Designing a minibinder for leukocyte-associated immunoglobulin-like receptor 2

The target is leukocyte-associated immunoglobulin-like receptor 2, from Catarrhini.

Target sequence: MSPHLTALLGLVLCLAQTIHTQEGALPRPSISAEPGTVISPGSHVTFMCRGPVGVQTFRLEREDRAKYKDSYNVFRLGPSESEARFHIDSVSEGNAGLYRCLYYKPPGWSEHSDFLELLVKESSGGPDSPDTEPGSSAGTVPGTEASGFDAP

Starting binder sequence: DEEIEFLIFIIVRVNLRQQIAQNQQHYNSIKRRREELEEEGEDDEEQRRQIEYQLEQNQRQQQQLQLQLFLFYLVVFLYFLEVEEEEEEEQ

Folding the sequences together gives this model.
């Protein structure tokens, strides 16, 4: 094998290693919720998607819908971690379900996070009426989620 | 040896093409968001500036990936020319 072929092969191997290093920079994101994953109707919840630094876009997805919500407001949490926040100001039963997120860090998309289940339950579990929830069917209004699901 | 070289060429090509496609997919979603803002008539200047910045960054990344793919094909082409010339000289 000539010295020129050896040099060209070495260049290709260096290029291949550079590509593999770039791919290894896409760790799997995590998802969490505040104040928790069991929320009373009418209360708020915030989803946090966390990933590495250098993320351009975080995306929140719901398993049972084709729509997604992108956030371009990425907060740096430390030397190697960033996050985005997705707010629901007034939770209804229509918001209950499985959520996951992913991120775009050039030049690629990450894998999805684990699913996080949001449960919507009344603050009292008994037959006693909660003070704040008149009308049992009114808690199914999904307007907040539908209006903000495309972007931050 | 030669089988390993060929496998490396395939892996590099597949990875570069995948990155180009993923960058294009992300670019298209940003463009869709820009079109939605224009249709809604929103005046959020910060949101528009952020979207334009992201489109610009995405275009720069696409150009870099396309250059890498071009250089990769050039290197592969030159490698095979060197192999062919070597075989002719030995005959």
């Amino acid at each position: 094998m000539s010295p020129h072929l050896t040099a060209l092969l070495g260049l290709v191997l260096c290029l291949a290693q550079t590509i593999h290093t770039q791919e290894g920079a896409l760790p799997r994101p995590s998802i969490s919720a505040e104040p928790g994953t069991v929320i009373s109707p009418g209360s708020h919840v915030t989803f946090m998607c966390r990933g590495p630094v250098g993320v351009q876009t975080f995306r929140l997805e719901r398993e049972d819908r084709a729509k997604y919500k992108d956030s371009y407001n990425v907060f740096r949490l430390g030397p190697s971690e960033s996050e985005a926040r997705f707010h629901i100001d007034s939770v209804s039963e229509g918001n209950a379900g499985l959520y996951r997120c992913l991120y775009y860090k050039p030049p690629g998309w990450s894998e999805h996070s684990d699913f996080l289940e949001l449960l919507v339950k009344e603050s009292s579990g008994g037959p006693d009426s909660p003070d704040t929830e008149p009308g049992s069917s009114a808690g199914t209004v999904p307007g907040t989620e539908a209006s903000g699901f495309d972007a931050p | 040896d030669e089988e390993i070289e060929f496998l490396i060429f395939i892996i590099v090509r597949v990875n570069l093409r995948q990155q180009i496609a993923q960058n294009q997919q992300h670019y298209n979603s940003i463009k869709r968001r820009r079109e939605e803002l224009e249709e809604e008539g929103e005046d959020d200047e910060e949101q528009r500036r952020q979207i334009e910045y992201q489109l610009e960054q995405n275009q720069r990344q696409q150009q870099q990936l396309q250059l890498q793919l071009f250089l990769f094909y050039l290197v592969v082409f030159l490698y095979f020319l060197e192999v062919e010339e070597e075989e002719e000289e030995e005959q």

None of these binders has been made or tested, and every structure and binding effect is a computed prediction.

1. The R33V swap shortens an arginine on the binder's first helix that only grazes the target's Y72. This variant's engagement with the target likely fades relative to the template, the best design so far, which here is the starting binder. The variant has no reliably predicted pose, so its contacts cannot explain the loss. R33 stays.

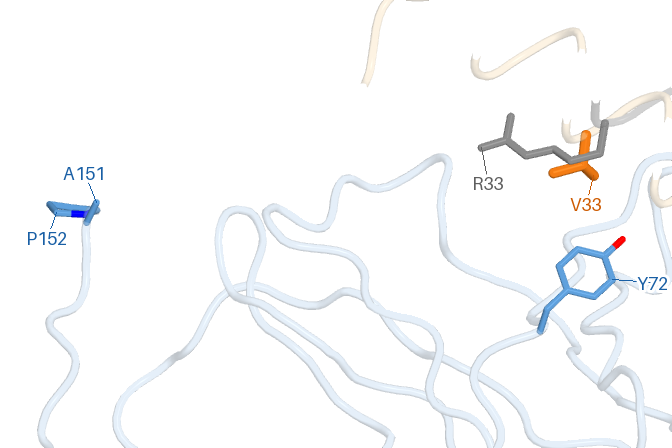
R33V is shown with target Y72, A151 and P152, with the old side chain in gray, the new one in orange and the target's residues in blue. These views use one predicted model apiece and draw its polar contacts as dashes; the text goes by what most predictions agree on, which may be fewer bonds.

2. N15R replaces a first-helix asparagine that lies against I19 and E23 of a target helix and hydrogen-bonds to E23. With this swap, contact with the target should strengthen greatly. Arginine keeps the packing and forms a salt bridge with E23, so pairing opposite charges is the likely source of the gain. Elsewhere, binder V12 reaches target L15, binder Q19 hydrogen-bonds to target Q22, and binder F72 takes over from V75 against target V12. This variant becomes the template.

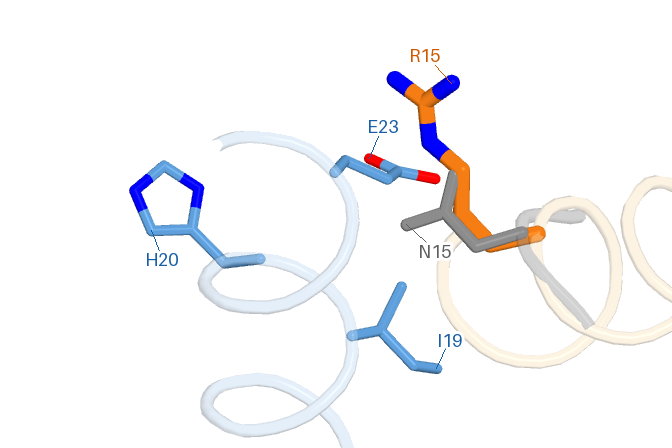
N15R is shown with target I19, H20 and E23.

3. V75L enlarges a valine on the binder's second helix that rests on the target's helical L8 and L11. The variant should bind less avidly than the template. Leucine touches target L11 and V12 but leaves L8, and binder F72 loses its contact with target V12. The longer side chain probably intrudes on its neighbor's space, so V75 is kept.

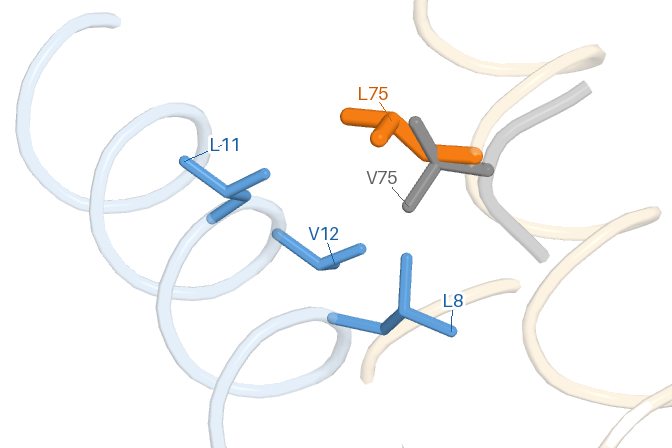
V75L is shown with target L8, L11 and V12.

4. Q19L changes a first-helix glutamine that hydrogen-bonds to target Q22 and sits against the target's loop residue P107. The binder carrying this swap is predicted to underperform the template. Leucine still meets P107 but cannot make the hydrogen bond, and the binder's own Q22 slips off target G108. The site seems to suit a polar tip, and Q19 remains.

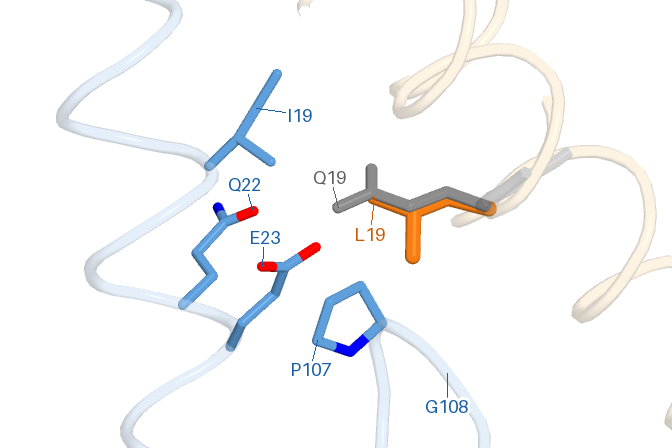
Q19L is shown with target I19, Q22, E23, P107 and G108.

5. L65F puts an aromatic ring in place of a second-helix leucine that only brushes target P107. With L65F, predicted binding holds about steady. Phenylalanine lies against target P106 and P107, and binder Q22 moves its hydrogen bond from the backbone of target W109 to that of P107. Binder Q50 and I51 pick up packing, while R15 and H26 give some up. These changes may cancel out, and the template is unchanged.

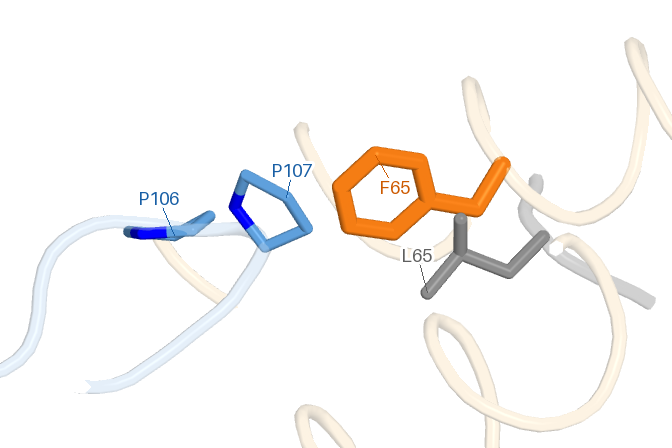
L65F is shown with target P106 and P107.

6. Y79Q replaces a second-helix tyrosine that covers the target's helical L5 and L8. Against the template, the predicted outcome is a large loss. Glutamine reaches only L5. Binder F72 also leaves target L15, binder V83 leaves target L5, and binder E86 loses its hydrogen bond to target S2. The broad ring probably steadies this whole stretch in a way that a slim, polar side chain cannot. Y79 is retained.

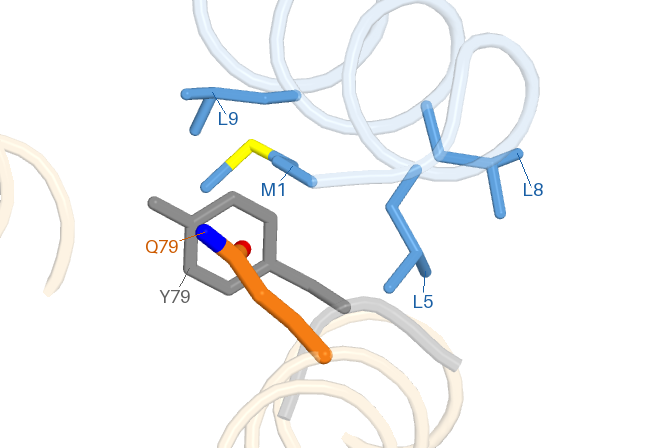
Y79Q is shown with target M1, L5, L8 and L9.

7. R32L swaps out a first-helix arginine that hydrogen-bonds to Y68 in a target loop. The variant's engagement with the target likely remains steady. Leucine hardly reaches Y68, and binder R15 loses its packing against target E23. The hydrogen bond to Y68 appears to be worth little, perhaps because water is an equally good partner. The template keeps R32.

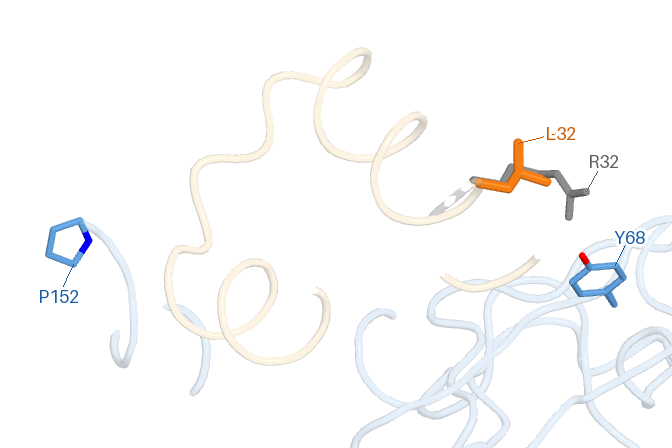
R32L is shown with target Y68 and P152.

8. Q22Y alters a glutamine on the binder's first helix that nestles against target G108 and W109 and hydrogen-bonds to the W109 backbone. When Q22Y is applied, contact with the target should persist at about the same strength. Tyrosine lies against the same loop residues without the hydrogen bond. Its larger surface may make up the difference, but the swap is not carried forward.

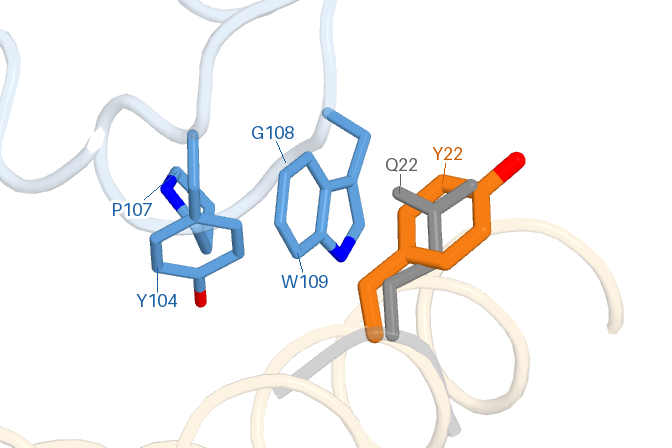
Q22Y is shown with target Y104, P107, G108 and W109.

9. I30V trims a first-helix isoleucine that leans on Y72 in a target loop. This variant should bind about as well as the template. Valine makes only glancing contact with Y72, which suggests that isoleucine's extra methyl group contributes little in this setting. I30 stays in the template.

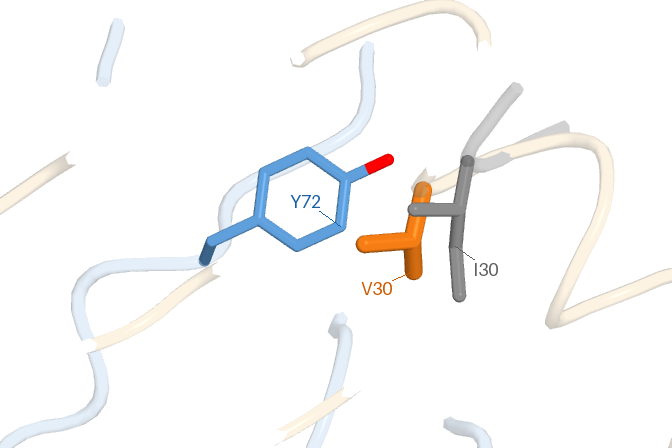
I30V is shown with target Y72.

10. I30M replaces the same isoleucine, still resting on target Y72, with a longer, unbranched side chain. The binder carrying it is expected to match the template. Methionine also packs against Y72, and binder I51 joins it there. The flexible chain can presumably adapt to the available space without improving on the fit. The swap is set aside.

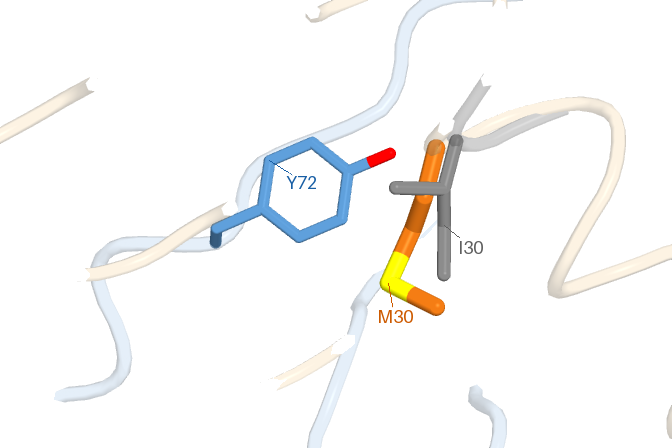
I30M is shown with target Y72.

11. V12T changes a valine on the binder's first helix that sits against the target's helical L15 and A16. With V12T, predicted binding weakens. Threonine contacts target A16 and I19 instead, and binder F72 loses target V12. Binder R15 shifts from target I19 to H20, while binder Q19 moves its hydrogen bond from target Q22 to E23. Threonine is close to valine in shape, so its hydroxyl is the likely misfit on this nonpolar surface. The binder keeps V12.

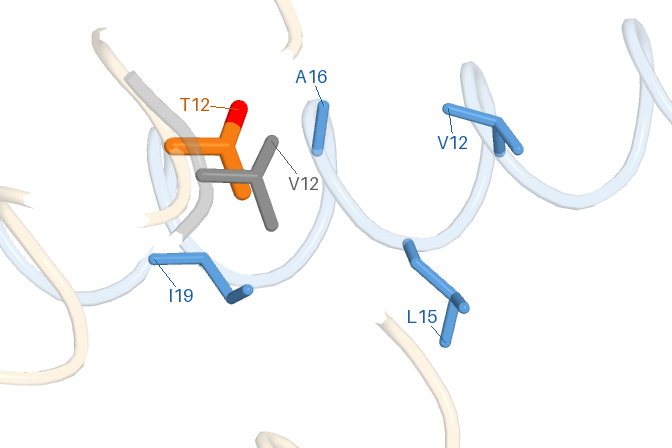
V12T is shown with target V12, L15, A16 and I19.

12. Q54I replaces a second-helix glutamine that touches target Y72 in the template. The predicted binding outcome is a gain. Isoleucine packs against both Y72 and the target's strand residue Q56, although binder R15 loses its packing on target E23. A branched, nonpolar side chain probably fills the space between Q56 and Y72 better than glutamine does. The new template carries N15R and Q54I.

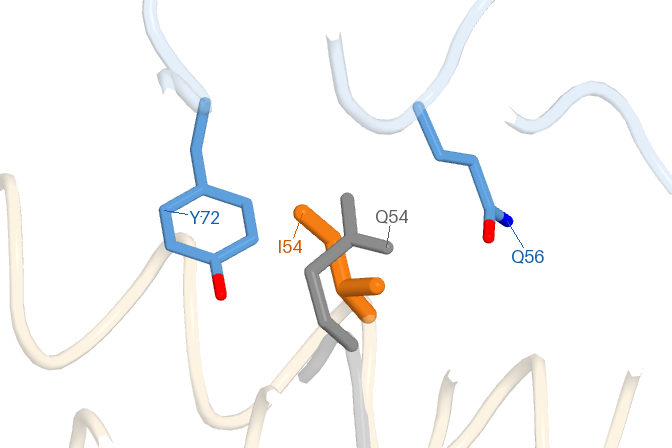
Q54I is shown with target Q56 and Y72.

13. I30F puts a ring in place of the binder isoleucine that now shares target Y72 with binder I54. The variant's engagement with the target likely fades sharply. Phenylalanine contacts Y72, but I54 no longer does. The rigid, bulky ring seems to crowd out its neighbor, so the template keeps I30.

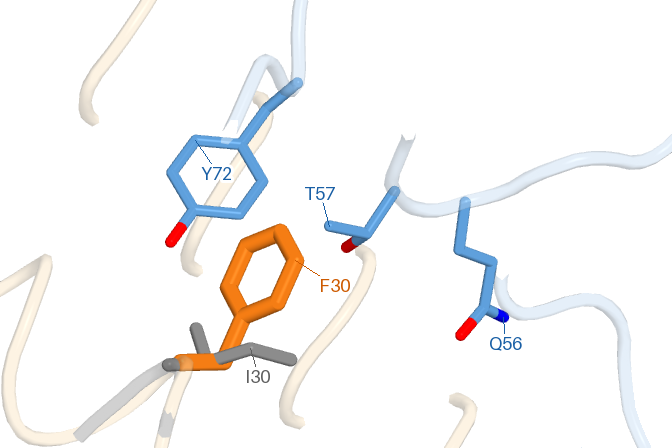
I30F is shown with target Q56, T57 and Y72.

14. I30V again shortens the binder isoleucine that rests on target Y72, this time in the template containing I54. Contact with the target should strengthen. Valine now packs against Y72, although binder Q50 loses its hydrogen bond to that residue's backbone. The same swap was neutral alongside Q54, so its value depends on context. A smaller residue at position 30 plausibly lets the branched I54 settle around the same tyrosine. I30V joins the template.

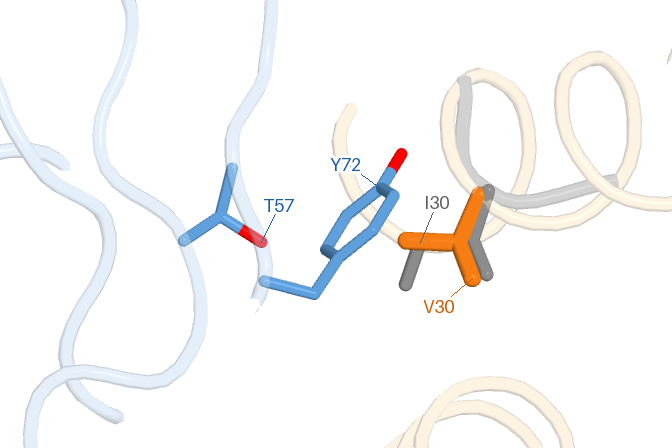
I30V is shown with target T57 and Y72.

15. Q50N shortens a second-helix glutamine that now scarcely reaches target Y72. The variant should bind about as avidly as the template. Asparagine packs against Y72 and hydrogen-bonds to both its backbone and target N73. These bonds may only repay the cost of pulling polar groups out of water, and Q50 stays.

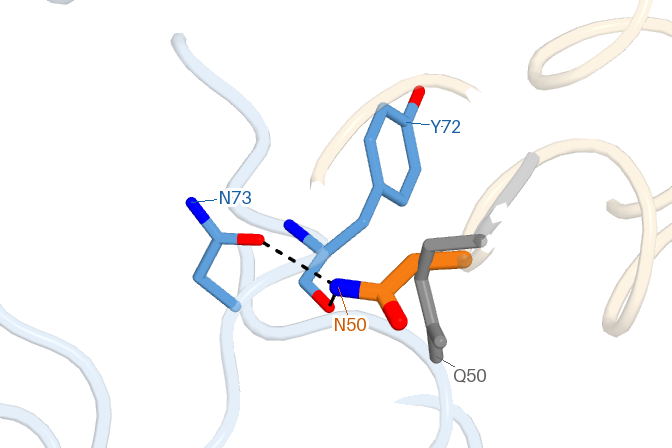
Q50N is shown with target Y72 and N73.

16. Q66K adds a positive charge at a second-helix position where glutamine has no lasting contact with the target. The binder carrying Q66K is predicted to perform on a par with the template. Lysine finds no steady partner either, which probably explains the lack of effect. The swap is not adopted.

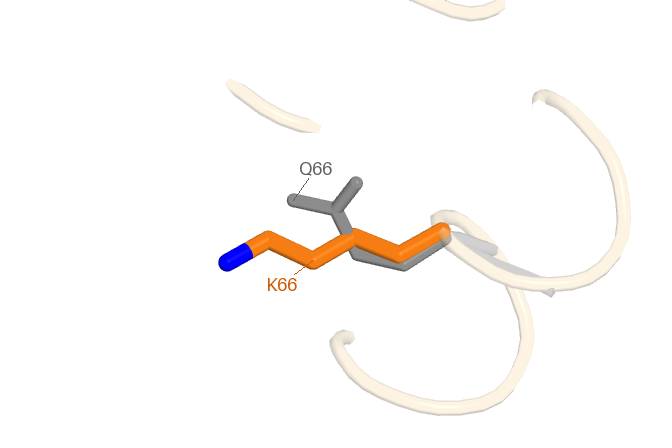
Q66K is shown with no target residue close enough to be drawn.

17. I8L reshapes a first-helix isoleucine that contacts the target's helical L13. With I8L, predicted binding holds steady. Leucine touches target V12 as well as L13, while binder E5 loses its contact with target L9. Either nonpolar shape appears to serve here, and the template retains I8.

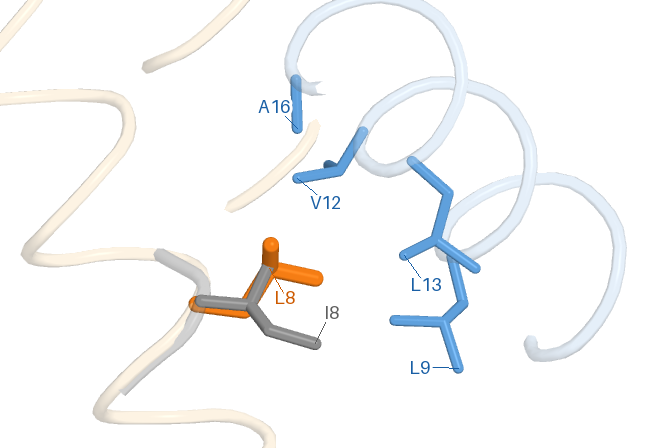
I8L is shown with target L9, V12, L13 and A16.

18. E82Y replaces a second-helix glutamate that lies against target H4 and L5. Compared with the template, the predicted outcome is a wash. Tyrosine keeps those contacts and extends to target L8. The added contact may be redundant, since binder V75 and Y79 already cover that leucine. E82 is kept.

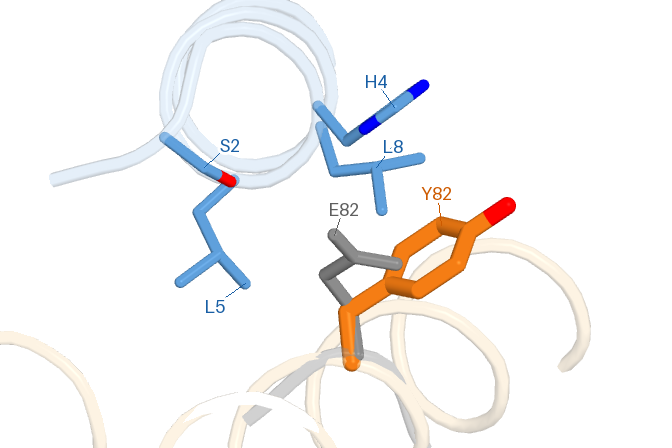
E82Y is shown with target S2, H4, L5 and L8.

The best design overall is the template from variant 14, which carries N15R, I30V and Q54I. It has a confidently modelled interface and is predicted to bind far better than the starting binder.

Final binder sequence: DEEIEFLIFIIVRVRLRQQIAQNQQHYNSVKRRREELEEEGEDDEEQRRQIEYILEQNQRQQQQLQLQLFLFYLVVFLYFLEVEEEEEEEQ

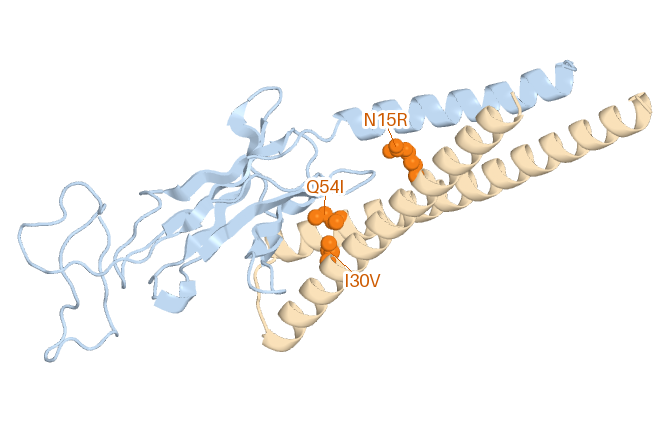
The whole final complex is shown with the target in pale blue, the binder in pale orange and the side chains that differ from the start as orange spheres.

Along the target's helical stretch from H4 to E23, the predictions favor a well-fitted nonpolar surface with polar partners at one end. On the binder, that means valines at 12 and 75 and a broad tyrosine at 79, then an arginine at 15 to pair with target E23 and a glutamine at 19 near target Q22 and P107. Threonine at 12, leucine at 19 or 75, and especially glutamine at 79 are best avoided.

Around target Q56 and Y72, the predictions favor isoleucine at binder position 54 together with a small valine at 30. They strongly disfavor phenylalanine at 30 in that setting, and prefer arginine to valine at 33 for reasons the contacts leave unclear. Binder N23 and H26 also hydrogen-bond to the target's strand residues Y104 and T57, respectively, but neither was varied, so their importance is unknown.

The swaps tried at binder positions 8, 22, 32, 50, 65, 66 and 82 leave predicted binding about the same, even when they add contacts. What the predictions favor on this target is a matched charge at E23 and nonpolar side chains sized to leave room for their neighbors.